# Designing an antibody against a carbohydrate-binding protein

The target is a carbohydrate-binding protein, or possibly one domain of it: MSHYRSNYALVEFGELLADREGALDVPWATFAGDESTEQTFEVPVDGAVDGYVTVQALDVDAYGHEILVNGDPLSGFDIPPASGWQSWMDVMTGATLHEGENTIQVRRDTDSRDAFVVGTVRVNWREPVA

The starting binder is an antibody Fv: VH: QVQLQESGPGLVAPSQSLSITCTVSGFSLTDFIVNWVRQPPGKGLEWLGMIYSNGYTFYNSALKSRLSISKDNSKSQVFLKMNSLHTDDTARYYCARLKTSYLDYWGQGTTLTVSS VL: DIVLTQSPASLSASVGETVTITCRASGNIKYFLAWYQQKQGKSPQLLVYYTDKLADGVPSRFSGSGSGTQYSLKINSLQPEDFGSYYCQHSKKLPWTFGGGTKLEIK

Modelled complex:
């Protein structure tokens, strides 16, 4: 029987997603446009399961923004609109983690006129123990 | 093809409880947020609440003490429960799918009559 | 709660006319406004979202506009299939609310 342990990675964005620079007064954030930079994180073993993300977000006004893991948008992911900073957790449905380098990216819903900052994202999973 | 279909008891007495089921097809409840909306006869629309893909719920604060929304992803069903029914709760009850910030697909609705 | 006030409550017009329905919000809803059409005995159908974006399959004779607290739905060259009730709805914050509706009758 395989045994599993919890593991995680932290990804720092600090990026403003908006249709223009200066859409929010956040001089400390890097303007990214409609899509964040594609960040990487390491998964040390094959067979990761039970993935979820926790997203730090600032000034989300609209539904429909996406988070992509290994190029795949998470199914059913949707940050609730809220003023100010929030932290939102959702399960990693529709994406698969693999051993080695994985990617993560945030995409703004371009039908909206929303502007928000993505801060730190924590990726969590369980992995087999050798 | 996206479809939503409501089913409920039709007629209930005041002070009893309501349970309405929304059965969905053409999409997964793990992918979309589902909302409940009601419409009293000859009147406008009232938003009741929603359930997120991850199971988190939000309710209309005016009705929050009497409402409960839940779902069973494996059966493709969303449930609306309402306690302590009044005659003012007589309405057509709809479930509807959220896309972006708006409701793109609605069920046909089911009529609830609250009468002694 | 944000209250949406629609006007007029009812409207009669002839095929080929142009009509405008208004929706006023009790607070700034930025651009988070949708319009729904409901034909007699049917479910609502989305016409316009984010103030001025047409939903898929909606004829271009429909158009939305507005900002802040004042919004409008315009129907150019009315067709027989356009009669029914029209509702605005905001999604700026919870609870979401609908306007009281406008019943459009064709003369």
């Amino acid at each position: 029987m395989s045994h599993y342990r919890s593991n995680y990675a932290l990804v720092e964005f600090g990026e403003l997603l908006a249709d223009r620079e200066g859409a929010l007064d956040v001089p400390w954030a890097t303007f990214a446009g409609d899509e964040s930079t594609e960040q990487t994180f390491e998964v040390p073993v094959d067979g990761a399961v039970d993935g979820y993300v926790t997203v730090q977000a600032l000034d989300v006004d609209a539904y429909g923004h996406e988070i992509l893991v290994n190029g795949d948008p998470l199914s059913g992911f949707d940050i609730p609109p809220a003023s100010g900073w929030q932290s939102w957790m959702d399960v990693m449905t529709g994406a698969t983690l693999h051993e080695g380098e994985n990617t993560i990216q945030v995409r703004r819903d371009t039908d909206s006129r929303d502007a928000f900052v993505v801060g730190t994202v924590r990726v969590n999973w369980r992995e087999p123990v050798a | 093809q996206v479809q939503l279909q409501e089913s409920g008891p039709g007629l209930v007495a005041p002070s009893q409880s309501l349970s309405i089921t929304c059965t969905v097809s053409g999409f997964s409840l793990t992918d979309f947020i589902v909302n409940w909306v009601r419409q009293p006869p000859g009147k406008g629309l009232e938003w009741l609440g929603m359930i997120y893909s991850n199971g988190y719920t939000f309710y209309n604060s005016a009705l929050k003490s009497r409402l409960s929304i839940s779902k069973d992803n494996s059966k493709s069903q969303v449930f609306l429960k309402m306690n302590s029914l009044h005659t003012d709760d007589t309405a057509r009850y709809y479930c509807a799918r959220l896309k972006t910030s708006y409701l793109d697909y609605w069920g046909q609705g089911t009529t609830l009559t609250v009468s002694s | 709660d944000i209250v949406l006030t629609q006007s007029p409550a009812s409207l009669s017009a002839s095929v080929g006319e142009t009509v405008t329905i208004t929706c006023r919000a009790s607070g700034n809803i930025k651009y988070f406004l949708a319009w729904y059409q409901q034909k007699q005995g049917k479910s609502p159908q989305l016409l316009v979202y984010y103030t001025d974006k047409l939903a898929d399959g909606v004829p271009s004779r429909f158009s939305g506009s507005g900002s802040g607290t004042q919004y409008s739905l315009k129907i150019n060259s009315l067709q027989p299939e356009d009669f029914g009730s029209y509702y605005c709805q905001h999604s700026k914050k919870l609870p979401w609310t609908f306007g009281g509706g406008t019943k459009l009758e064709i003369k």

The site is mostly loops, with acidic D61, D78, D111 and D114 alongside Y63, P80 and basic R113. A strand contributes W88, M89 and D90. Binder residues are marked HC (heavy chain) or LC (light chain), unmarked residues belong to the target, and numbering runs sequentially along each chain.

Every structure and binding effect here comes from computation, with nothing measured. Each design makes replacements in the incumbent, the best design so far, and is compared with it.

1. Problem: HC Y52 rests against D78, P80 and W88, and LC Y50 against D111 and S112. What does HC Y52R + LC Y50D do? Solution: Computed binding goes down sharply, and no reliable pose emerges. Losing two aromatic surfaces may hurt, as may placing an acid beside D111, but the effects cannot be separated.

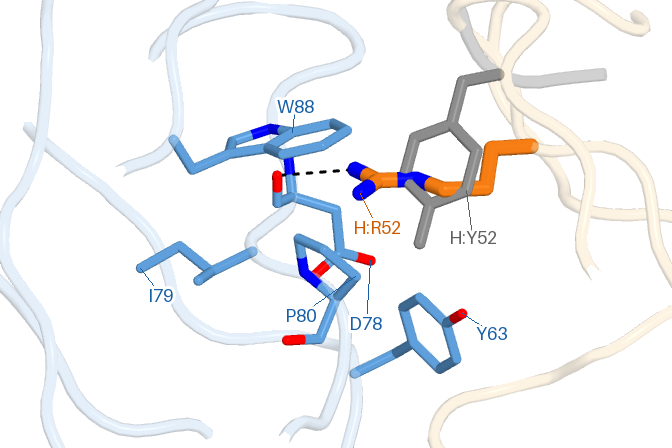
HC Y52R is shown with the old side chain in gray, the new one in orange, and target Y63, D78, P80 and W88 in blue. Dashes in these pictures mark polar contacts in a single prediction; the text counts only contacts that most of the models share.

2. Problem: HC D31 touches and hydrogen-bonds to S75, while its backbone bonds to that of G76. How does HC D31R fare? Solution: It ranks far lower, with no dependable placement on the target. A long, positive side chain probably fits poorly where a short acid accepts a hydrogen bond.

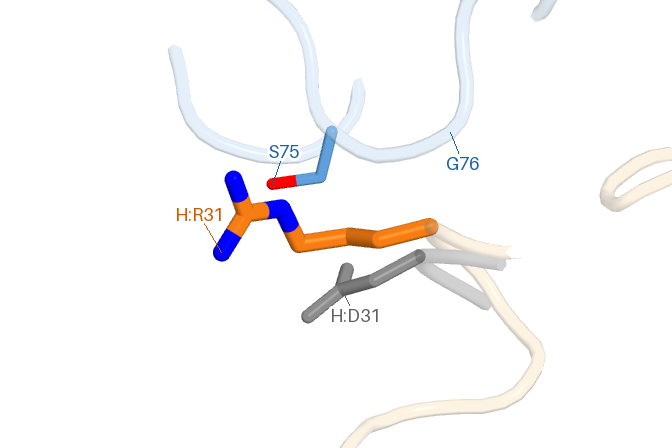
HC D31R is overlaid on the incumbent's pose beside target S75 and G76.

3. Problem: HC Y56 leans on W88, while LC Y31 lies against R113 and hydrogen-bonds to the backbone of R113 and D114. What follows from HC Y56F + LC Y31F? Solution: Predicted affinity is much lower, and the binding geometry is uncertain. Each replacement removes only a hydroxyl. Losing the LC Y31 hydrogen bonds is a plausible cause, though either change could be responsible.

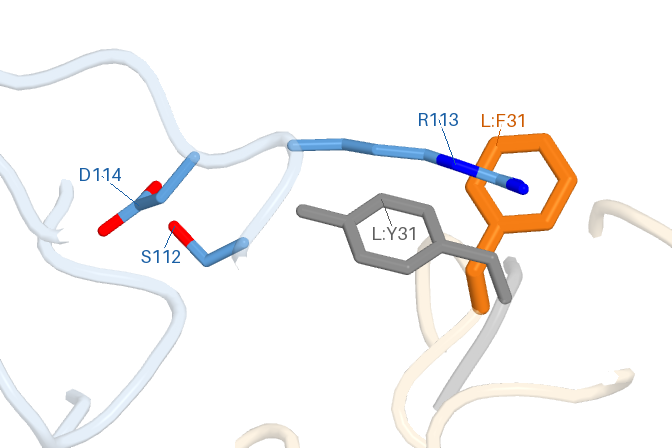
LC Y31F appears with target S112, R113 and D114.

4. Problem: What if LC Y31W alone puts a larger ring where tyrosine meets R113 and D114? Solution: This design badly underperforms in silico and yields no trustworthy pose. In these surroundings, tryptophan may be unable to make up for the tyrosine's backbone hydrogen bonds.

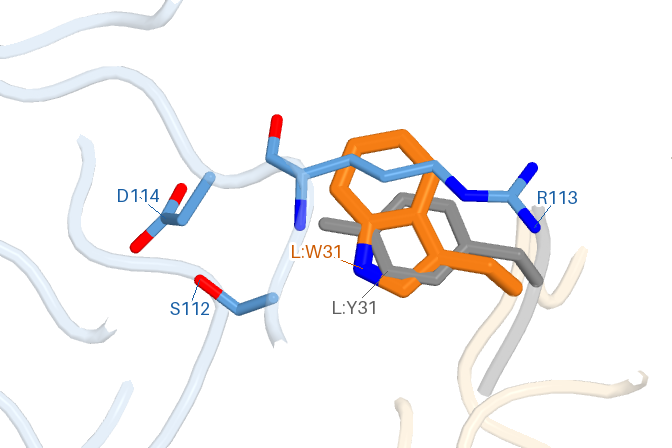
LC Y31W is overlaid on the incumbent's pose near target S112, R113 and D114.

5. Problem: HC Y102, in CDR-H3, makes no lasting contact with the target. Does HC Y102T matter? Solution: Computed binding goes up, and this design becomes the incumbent. The threonine has no steady partner on the target either, and LC Y49 stops resting against D111. The contacts do not explain the gain, though a smaller residue might let the loop settle differently.

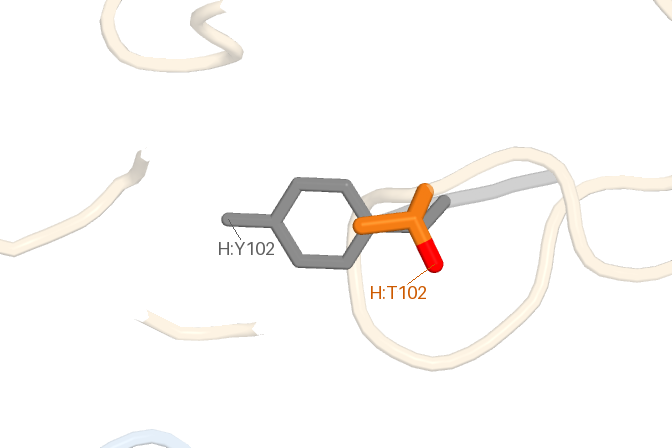
HC Y102T is shown with no target residue near enough to draw.

6. Problem: In the incumbent, HC I33 touches Y63 and D78, and HC Y56 touches W88. What comes of HC I33K + HC Y56K? Solution: The pair ranks far worse. Both lysines keep those partners, and HC K33 adds a salt bridge to D78, but HC Y52 loses contact with D78 and HC F58 with P80. The new charge pair may not repay the cost of stripping water from lysine and disturbing the aromatic packing.

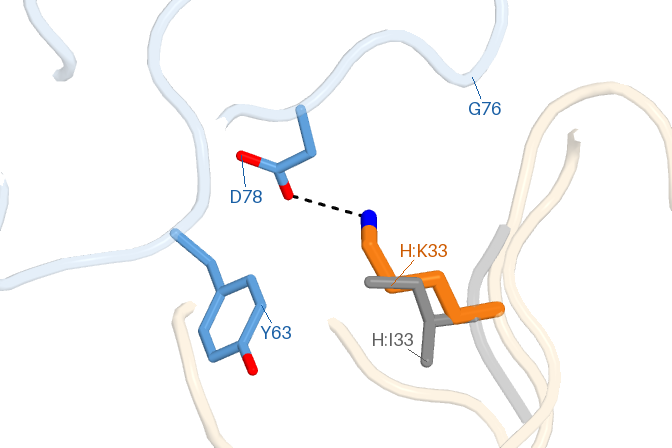
HC I33K is drawn with target Y63, G76 and D78.

7. Problem: HC D31 now only grazes S75 and G76, while HC F58 sits against P80. How does HC D31S + HC F58L compare? Solution: Predicted affinity is far lower. HC S31 touches S75 and makes a backbone hydrogen bond with G76, and LC Y49 again rests on D111. However, HC L58 finds no steady partner and HC Y52 loses D78. Lost packing around P80 and D78 may outweigh the gains, although neither replacement is tested alone.

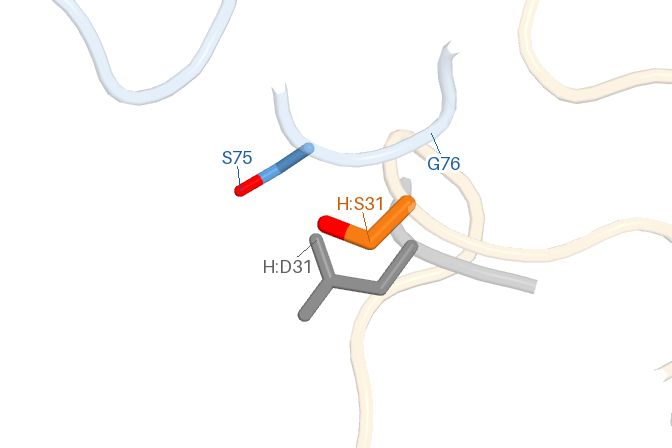
HC D31S appears beside target S75 and G76.

8. Problem: HC D31 brushes S75 and G76, and HC L98 in CDR-H3 presses against Y63. What is the effect of HC D31T + HC L98M? Solution: Computed binding goes down steeply, leaving no credible pose to inspect. Flexible methionine might support Y63 less well than leucine, or the aspartate might matter more than its light contacts suggest.

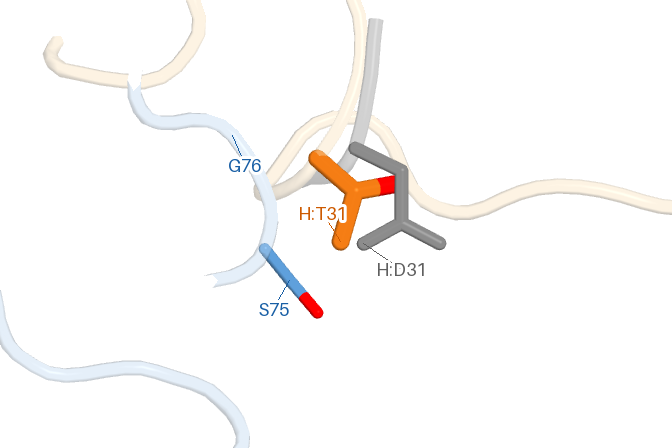
HC D31T is shown next to target S75 and G76.

9. Problem: HC Y52, in CDR-H2, spans D78, P80 and W88. What happens with HC Y52S? Solution: The design ranks much lower, and its position on the target is unresolved. Serine keeps a hydroxyl but lacks the ring and its reach. Together with design 1, this suggests that the proline and tryptophan patch favors a broad aromatic partner.

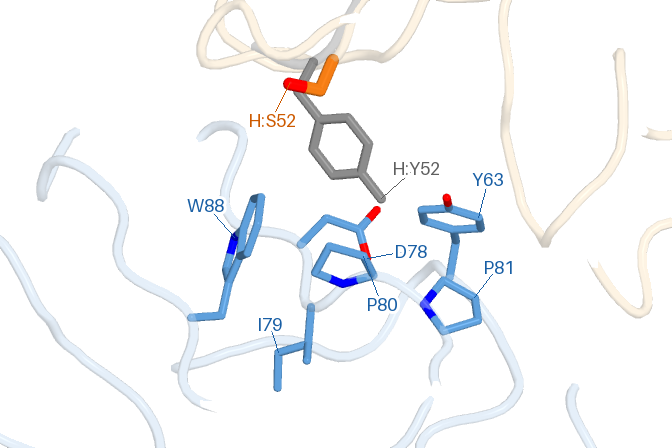
HC Y52S is drawn among target Y63, D78, P80 and W88.

10. Problem: LC Y50, in CDR-L2, lies against D111 and S112, and its backbone hydrogen-bonds to R113. How does LC Y50H perform? Solution: It underperforms in silico by a wide margin, without a convincing pose. The smaller, more polar histidine ring probably covers this loop less well, which could also apply to the aspartate in design 1.

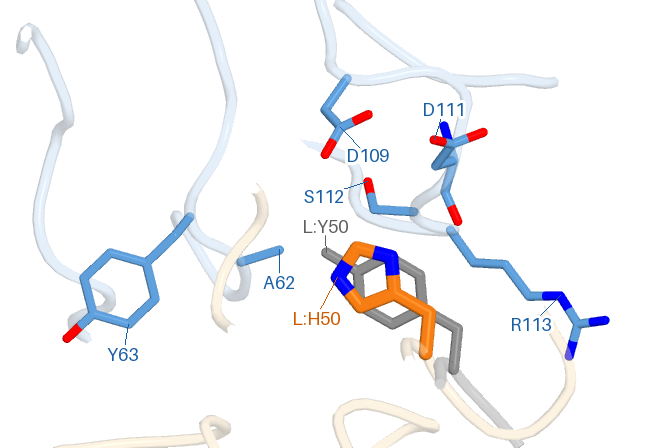
LC Y50H appears with target A62, D111, S112 and R113.

11. Problem: LC D52 forms a salt bridge with R113. What does LC D52Q change? Solution: Predicted affinity is much lower, and the complex cannot be modelled with confidence. Glutamine can form hydrogen bonds but has no negative charge, so loss of the pairing with arginine is the likely cause.

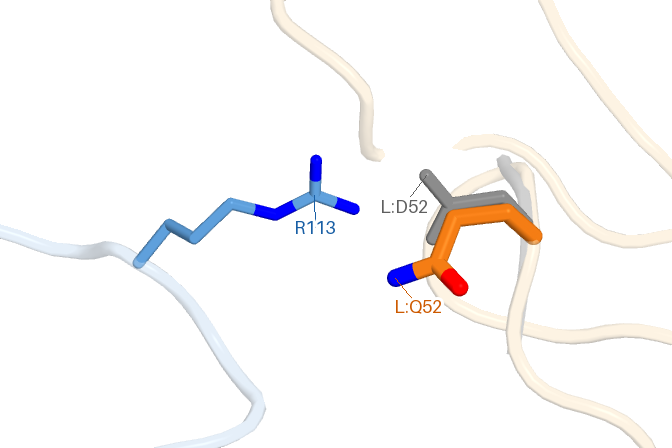
LC D52Q is overlaid on the incumbent's pose beside target R113.

12. Problem: HC T100 has no stable target contact, while LC Y31 touches R113 and bonds to the backbone of R113 and D114. Where does HC T100S + LC Y31W land? Solution: It ranks higher, and both replacements join HC Y102T in the incumbent. LC W31 stays against R113 and hydrogen-bonds to the S112 backbone, HC N54 gains a hydrogen bond to D90, and HC S100 has no steady contact. Since LC Y31W ranks far worse in design 4, its effect seems to depend on the CDR-H3 changes, whether HC T100S, HC Y102T or both.

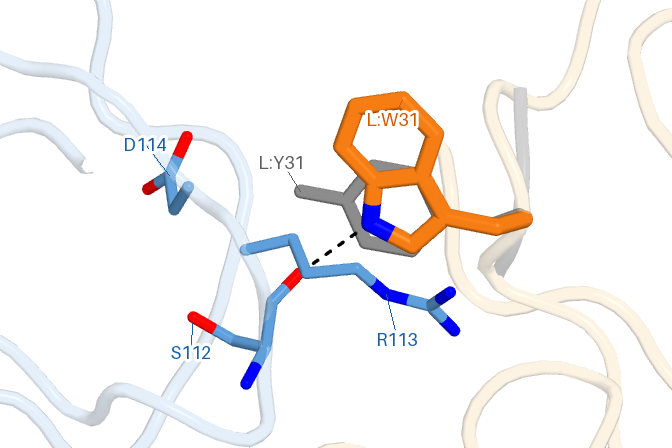
LC Y31W is shown with target S112, R113 and D114.

13. Problem: In the incumbent, LC K92 of CDR-L3 makes a salt bridge with D61. What results from LC K92S? Solution: Computed binding goes down. The serine only skims D61 and P81, while HC F58 picks up a contact with W88. That extra packing apparently does not compensate for the missing charge pair.

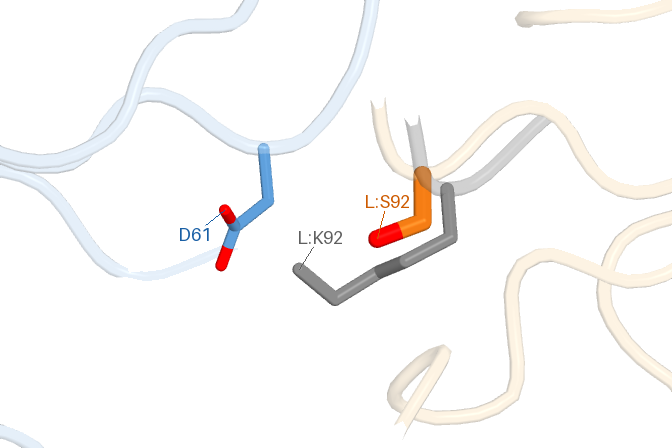
LC K92S is drawn beside target D61.

14. Problem: LC F32, in CDR-L1, sits against D61 and A62. How does LC F32L fare? Solution: It outperforms the incumbent in silico and is kept. Leucine retains the D61 contact, LC W31 reaches A62, and HC Y52 now touches and hydrogen-bonds to Y63. In exchange, HC Y52 loses D78, HC F58 loses P80, and LC W31 loses its bond to the S112 backbone. The smaller side chain may give nearby rings room to settle around A62 and Y63.

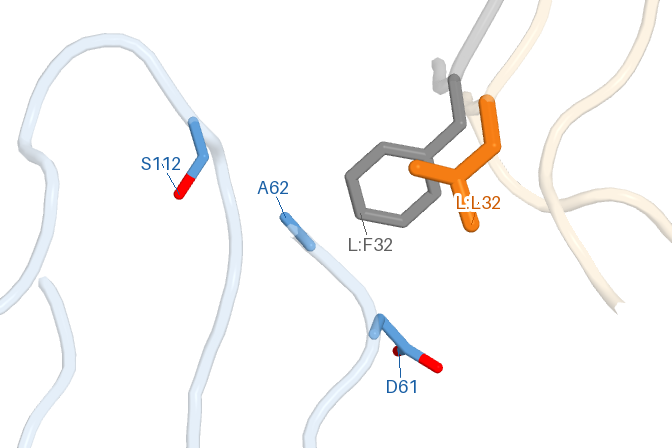
LC F32L appears with target D61, A62 and S112.

The best overall is design 14, carrying HC T100S + HC Y102T + LC Y31W + LC F32L. It ranks far better than the start, and its interface is predicted with confidence.

Its sequence is: VH: QVQLQESGPGLVAPSQSLSITCTVSGFSLTDFIVNWVRQPPGKGLEWLGMIYSNGYTFYNSALKSRLSISKDNSKSQVFLKMNSLHTDDTARYYCARLKSSTLDYWGQGTTLTVSS VL: DIVLTQSPASLSASVGETVTITCRASGNIKWLLAWYQQKQGKSPQLLVYYTDKLADGVPSRFSGSGSGTQYSLKINSLQPEDFGSYYCQHSKKLPWTFGGGTKLEIK

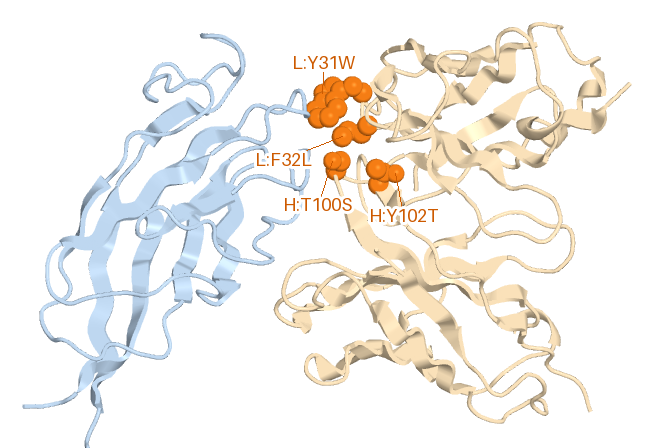
The whole final complex shows the target in pale blue, the binder in pale orange, and side chains that differ from the start as orange spheres.

Against this target, the predictions favor aromatic coverage of two patches. HC Y52 meets Y63, P80 and W88, with HC Y56 also on W88, while LC Y50 and LC W31 cover A62 and the loop from D111 to D114. Hydrophobic HC I33, HC L98 and LC W96 gather around Y63.

They also favor matched charges: an acid at LC 52 for R113, and lysines at LC 30 and LC 92 for D61, though LC 30 is untested. Small polar residues supply hydrogen bonds in the model, from HC S53 to the G76 backbone, HC N54 to D90, and HC S101 to the Y63 backbone. Smaller side chains are preferred at LC 32 and HC 102, while tryptophan at LC 31 is favored only alongside the CDR-H3 replacements.

The predictions argue against giving up the tyrosines at HC 52 and LC 50, neutralizing LC D52 or LC K92, or putting arginine at HC 31. They also disfavor lysines at HC 33 and HC 56 together, even with the salt bridge gained at D78.